Side-chain changes in a minibinder designed against a Cgi121-like subunit

The target was the Cgi121-like subunit of the KEOPS complex from Methanosarcinaceae, possibly a single domain of the protein. The site lay in its C-terminal region, on a largely helical surface with both acidic and hydrophobic side chains.

Target sequence: MVTVILIEGKSNPHIMDIQLIEGSLVIDELQRFLKGLSSIASEHDVIIQGMDAGKIAGKAHIDHAISKAMKAMENGTNIAKDLGVEMMRYASGKKQIGEAFSIGLSEGRLDVVFIIIGAPVNVGEAAKKISSLVELSDVLKYSVSKNEQLISQFSITDAELEAVGEDRIPELVLERVALVDILK

The starting design was a helical minibinder of 68 residues: MSELEENVRSLEEVLEALEELGFPLMAKVARAALKFLKAVLENGGSEEERERAREIYEEFKEFYEEMR

Predicted structure:
């Protein structure tokens, strides 16, 4: 479980930094790995949230999800108490918390992104530790190899693909992220 | 009103909502579907065409019922 820390506005002297660490790794045992992340987050007083980068349709997708979650926490309209889980809701295109974990980490070899949020010095130190766990690479970038996972994750229909084309999948995903707050 | 007529009306409402809320790609998809449903309605459509129209509408039904 990632530690939750409420994020204040950007004009506060305690301005929060956000760093993304992306790449690939192998997770042998998920619970042990998550405990290790929790320990790093606690040691450095930061929030760390991991996600399956194979289900991320580019940097804009993750940036929008982070922005929406942070705004929800700031405005008190968040559904999840944990900022990490709130970010997963938007990034996964799922309203309900249980479904949002579909974008989370899993055992085996996977492409990942870690979102690290906290005071700038703390984020820098945590990022060094997280970077040592990952073979760094540009896995957030959209590529057609992700299409099957993105279609499944975001319930993109054949009708949508016929109407707009597979090359517009990243933009459909962005619309799904925006749709989360409208879902009942 | 027939089922097809009701579905055309419902999809028109979905399209208007998508345009107002700023979902241009989903609106484009809904517009294409609406064009097909209206063509089937106006031309009397075969049983196969009417079944396809129902399937297309059902793909959008989840969004319609979950919006608002």

All structures and binding effects described here were computed, and none was measured. Each variant was compared with the baseline, the best design up to that point. Changes always refer to binder residues.

The first change, F23K, replaced a loop phenylalanine that lay against target E175, A178, L179 and I182. Predicted binding was reduced, and the complex could not be modelled with confidence. Lysine might have paired with E175, but the rest of this patch is nonpolar and probably needed the ring to cover it.

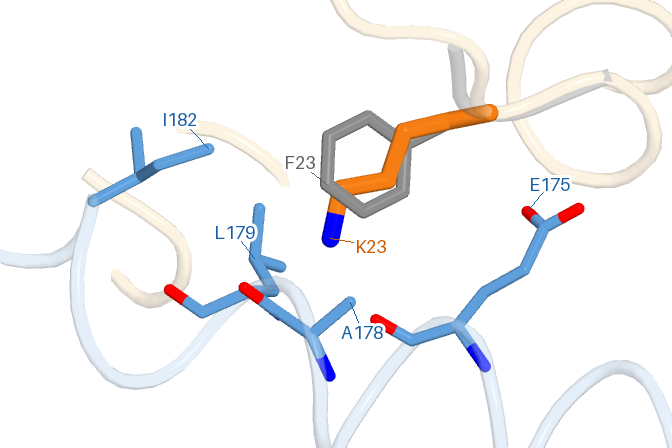
F23K overlaid on the earlier design's pose beside target E175, A178, L179 and I182, with the old side chain gray, the new one orange and target residues blue. Only one of the repeated predictions is pictured each time, with dashes for its possible hydrogen bonds; the text counts only contacts that most of the models share.

L25A shortened a helix 2 leucine that contacted target R168, E171, L172 and E175 and hydrogen-bonded to E175 through its backbone. The variant underperformed in silico and had no reliable pose. Alanine was probably too small to cover L172 and the aliphatic parts of its charged neighbors.

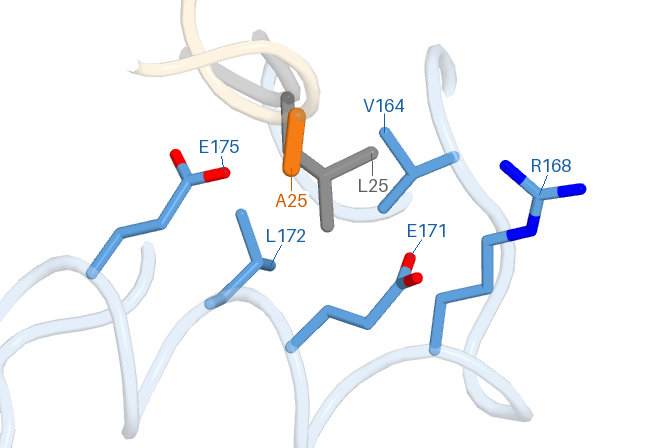
L25A with target V164, R168, E171, L172 and E175.

F23R placed arginine where the ring met target E175, A178, L179 and I182. It was inferior by the score, again with an uncertain pose. The agreement with F23K suggested that a long cation was a poor substitute on this mostly hydrophobic patch.

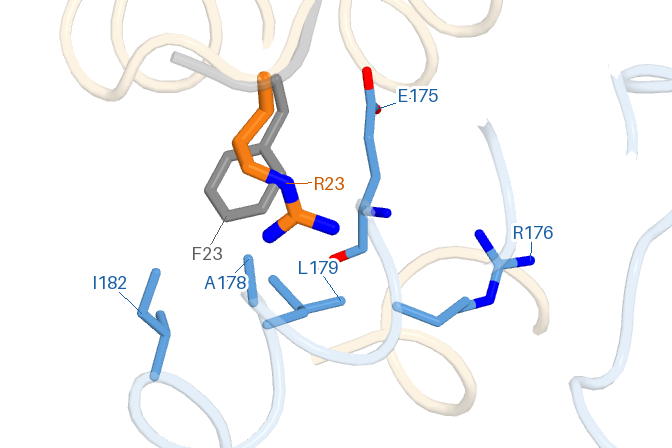
F23R overlaid on the earlier design's pose, near target E175, R176, A178, L179 and I182.

E66A removed a helix 3 glutamate that touched target L183 and shared a backbone hydrogen bond with K184. Predicted binding was essentially unchanged. Alanine still reached L183, and the hydrogen bond disappeared at no evident cost.

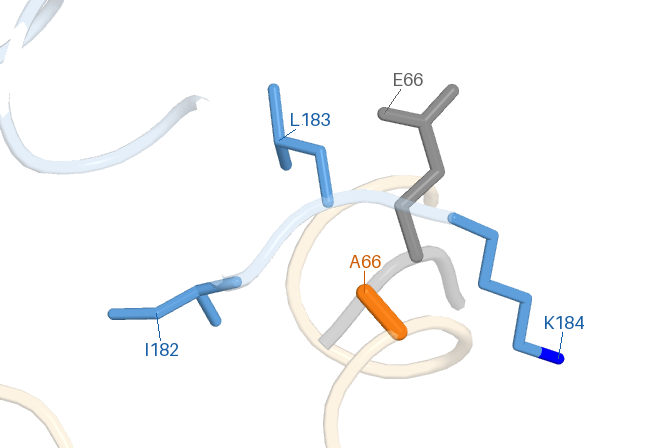
E66A beside target I182, L183 and K184.

V29A trimmed a helix 2 valine resting on target E160 and A163. The variant was predicted to bind much more tightly and became the baseline. A29 touched only E160, while binder L25 gained contact with target V164. The branched valine may have held the helix away from a surface that alanine let it approach.

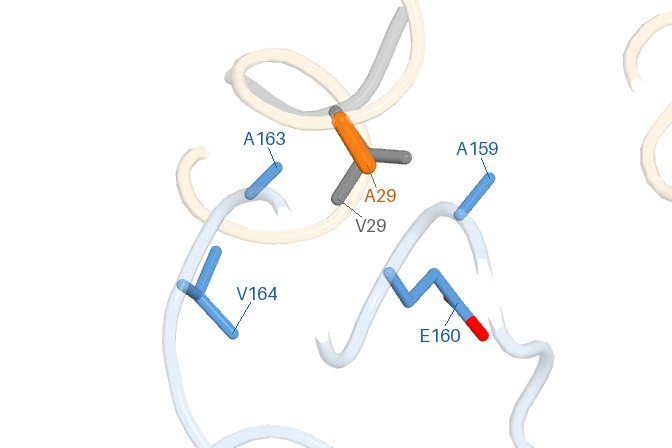
V29A facing target A159, E160, A163 and V164.

L37S altered a helix 2 position with no persistent target contact. The variant was level with the baseline by the score. Serine also stayed clear of the target, consistent with a position outside the interface.

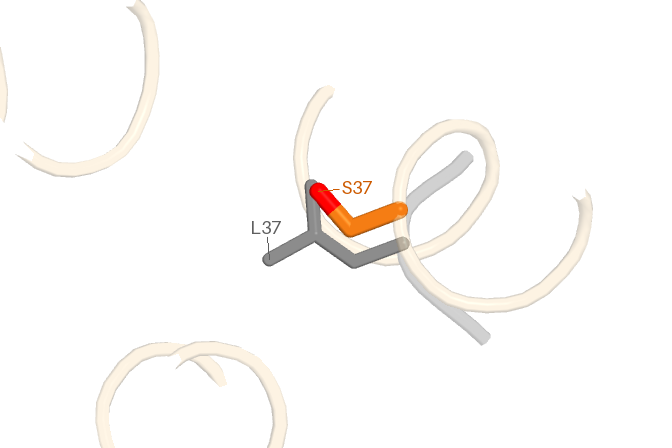
L37S, with no target residue near enough to be drawn.

I56V and E59Y were combined in helix 3, where I56 had no regular target contact and E59 lay against target T157. The pair was expected to hurt binding. V56 remained off the target, and Y59 touched both T157 and A159. The ring may have suited this acidic neighborhood poorly, but the two effects could not be separated.

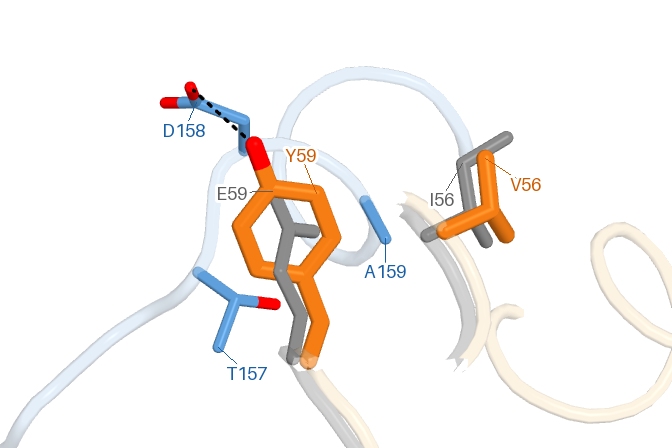
E59Y and I56V with target T157, D158 and A159.

E66D shortened the glutamate, which now contacted target L183 and K184 and retained its backbone bond to K184. It made no appreciable difference in silico. Aspartate kept the bond but lost the packing, which therefore seemed to contribute little.

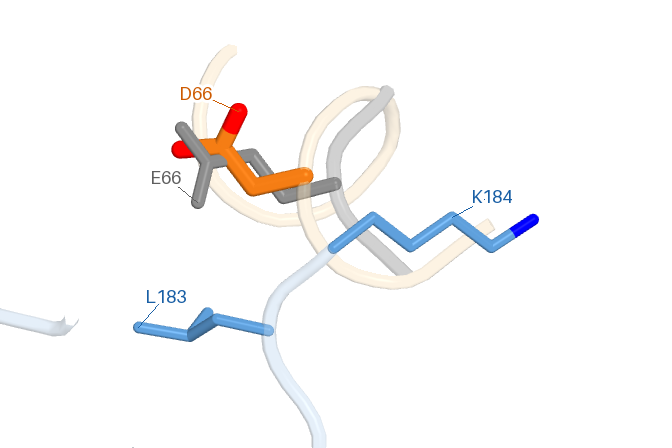
E66D beside target L183 and K184.

L25A was next paired with E66F. L25 spanned target V164, R168, E171, L172 and E175, while E66 met L183 and K184. The variant was predicted to bind more weakly. A25 kept its backbone bond to E175 but packed only against E171 and L172, and binder K28 came near the like-charged target R168. F66 touched I182 and L183 without the K184 bond. Given its earlier result, L25A was the likelier cause, although E66F was not tested alone.

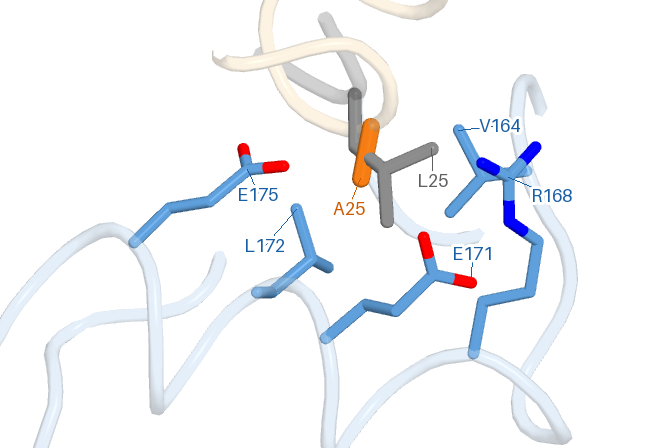
L25A, from the paired variant, with target V164, R168, E171, L172 and E175.

E65S replaced a helix 3 glutamate that only grazed target K184. Predicted binding stayed about the same. Serine made no lasting contact, suggesting that the original one had been dispensable.

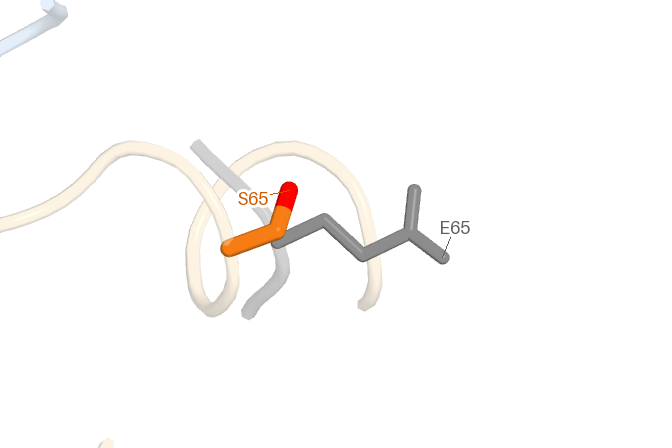
E65S, with no target residue within drawing range.

K28R exchanged the helix 2 lysine lying on target V164 for arginine. The variant was neither superior nor inferior by the score. R28 kept that contact and hydrogen-bonded to the backbone of target A163, but it also sat near R168, where repulsion may have offset the new bond.

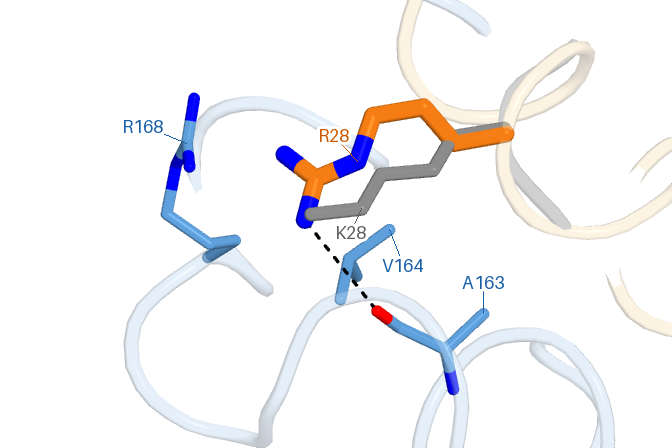
K28R with target A163, V164 and R168.

E66Q neutralized the glutamate next to target L183 and K184. It performed much like the baseline in silico. Glutamine retained the L183 contact and the backbone bond to K184, so the negative charge appeared unnecessary.

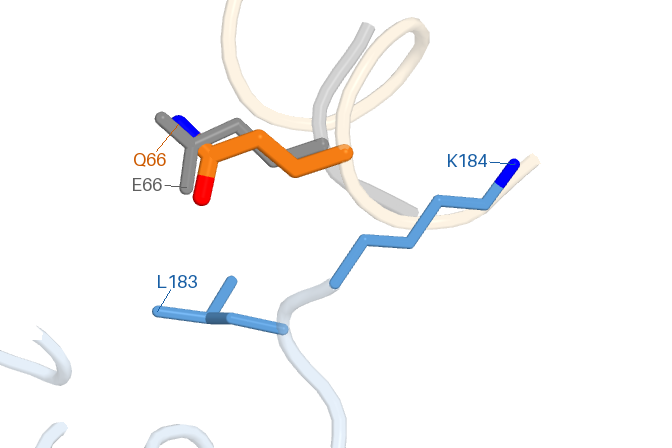
E66Q beside target L183 and K184.

E59Q made the same substitution at the glutamate touching target T157. Predicted binding was improved, and the variant became the baseline, now carrying V29A and E59Q. Q59 stayed against T157 and formed hydrogen bonds to target D158 and the backbone of A159. An amide can donate hydrogen bonds where a carboxylate cannot, and it probably also relieved repulsion from D158.

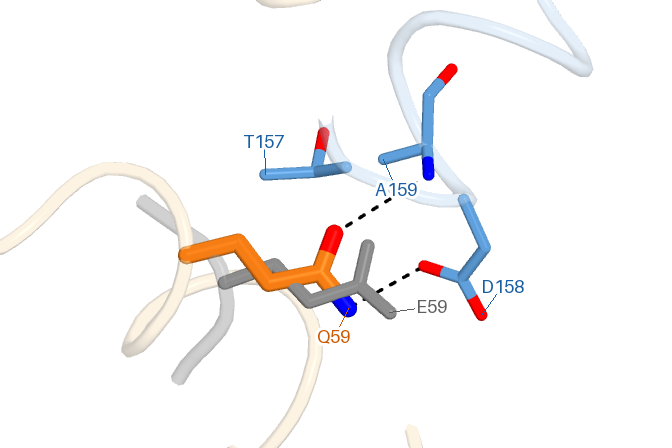
E59Q with target T157, D158 and A159.

M26N replaced a helix 2 methionine that packed against target E175 and L179, with a backbone hydrogen bond to E175. The variant was far inferior by the score. N26 kept the backbone bond and added hydrogen bonds to E175 and R176, but the packing was gone and binder Q59 lost its bond to target A159. The new polar contacts apparently could not make up for hydrophobic coverage of L179.

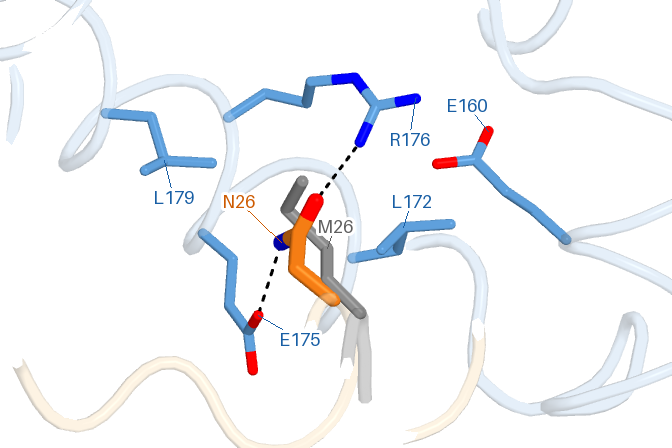
M26N among target E160, L172, E175, R176 and L179.

L21I and I56Q were introduced together. L21, in helix 1, rested on target I182, and I56 brushed target A159. The variant was predicted to bind much more weakly. I21 still met I182, while Q56 had no stable target contact. These small differences did not explain so large a loss; either change might have disturbed the binder's own packing.

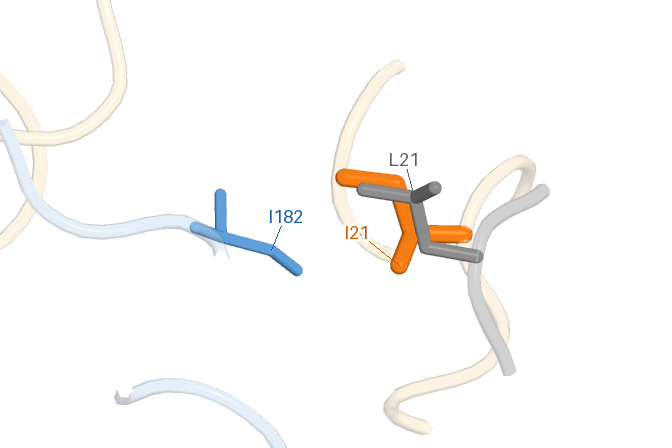
L21I, from the paired variant, beside target I182.

P24L was combined with E66D. P24, early in helix 2, lightly touched target E175, and E66 contacted L183. The pair underperformed the baseline in silico. L24 gained a backbone hydrogen bond to E175, and D66 still met L183. Because E66D had been neutral earlier, the loss of proline's rigidity was a plausible, though untested, explanation.

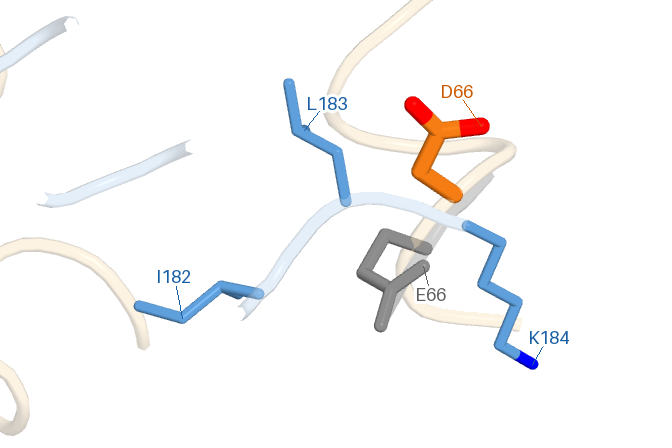
E66D, from the paired variant, with target I182, L183 and K184.

L37S and E66A were then combined, the leucine lying away from the target and the glutamate against target L183. Together they were expected to help, and both entered the baseline. S37 remained outside the interface and A66 kept the L183 contact. Each had been neutral alone on an earlier baseline, and the contacts offered no reason for the gain.

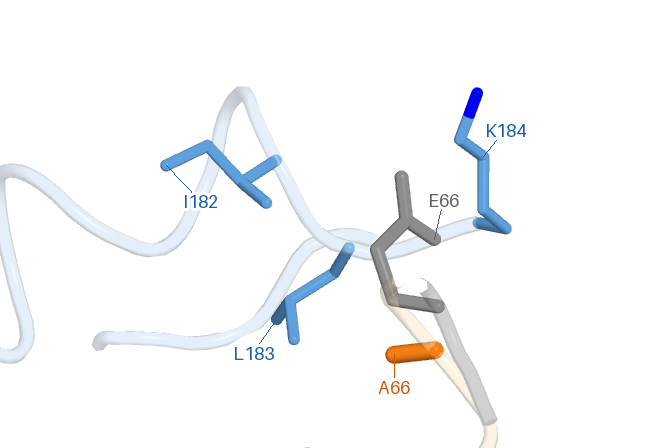
E66A, from the paired variant, with target I182, L183 and K184.

Q59H and F60N altered adjacent helix 3 residues. Q59 touched target T157 and hydrogen-bonded to D158 and A159, while F60 only skimmed A159. Predicted binding was greatly reduced. H59 retained just the T157 contact, N60 did not engage the target, and binder R52 lost its salt bridge to target D158. The missing polar bonds may account for the result, as may the removal of a ring that could have supported the binder's fold.

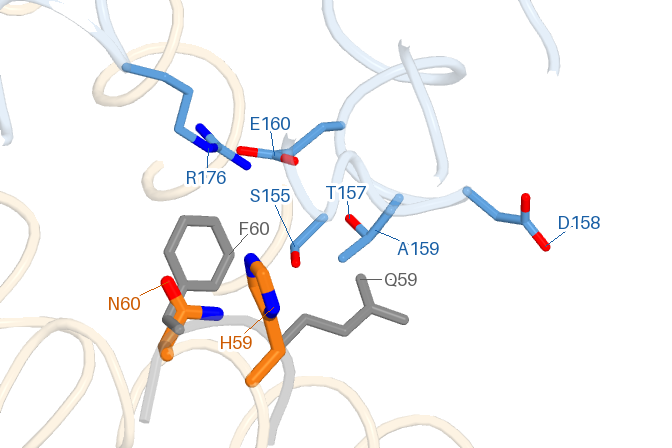
Q59H and F60N with target S155, T157, D158, A159, E160 and R176.

The best design overall carried V29A, L37S, E59Q and E66A. It was far superior to the starting design by the score, and its interface was modelled with confidence.

Final sequence: MSELEENVRSLEEVLEALEELGFPLMAKAARAALKFSKAVLENGGSEEERERAREIYEQFKEFYEAMR

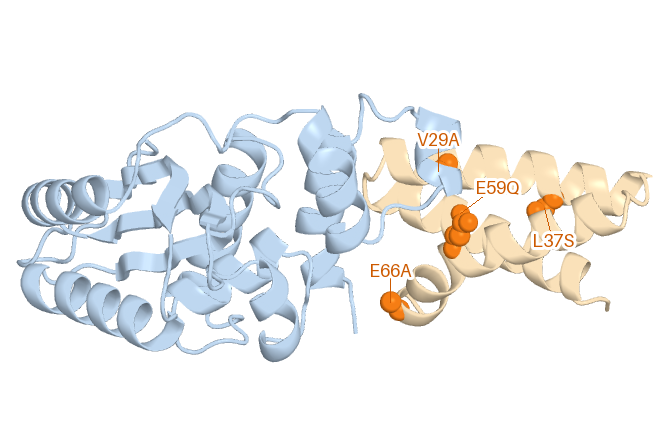
The final complex, with the target pale blue, the binder pale orange and side chains differing from the start shown as orange spheres.

The predictions favored a hydrophobic center on the binder, with F23 over target A178, L179 and I182, L25 between V164 and L172, and M26 on L179. The backbones of L25 and M26 hydrogen-bonded to target E175. Binder L21 and F63 extended the nonpolar contact on I182 and L179, although neither was varied alone. Position 29 was best kept small opposite target E160. At the acidic edge, the models preferred a neutral amide at position 59, bonded to D158 and A159, and showed binder R52 pairing with D158 and E162.

Positions 28, 37, 65 and 66 tolerated the single changes tried. The predictions argued against a positive charge at 23, a shortened side chain at 25 and a small polar one at 26. Paired changes also advised caution at 21, 24, 56 and 60, and with rings at 59. For this target, the computed results favored a close nonpolar fit at the center, with added hydrogen bonds at the edge rather than in place of that packing.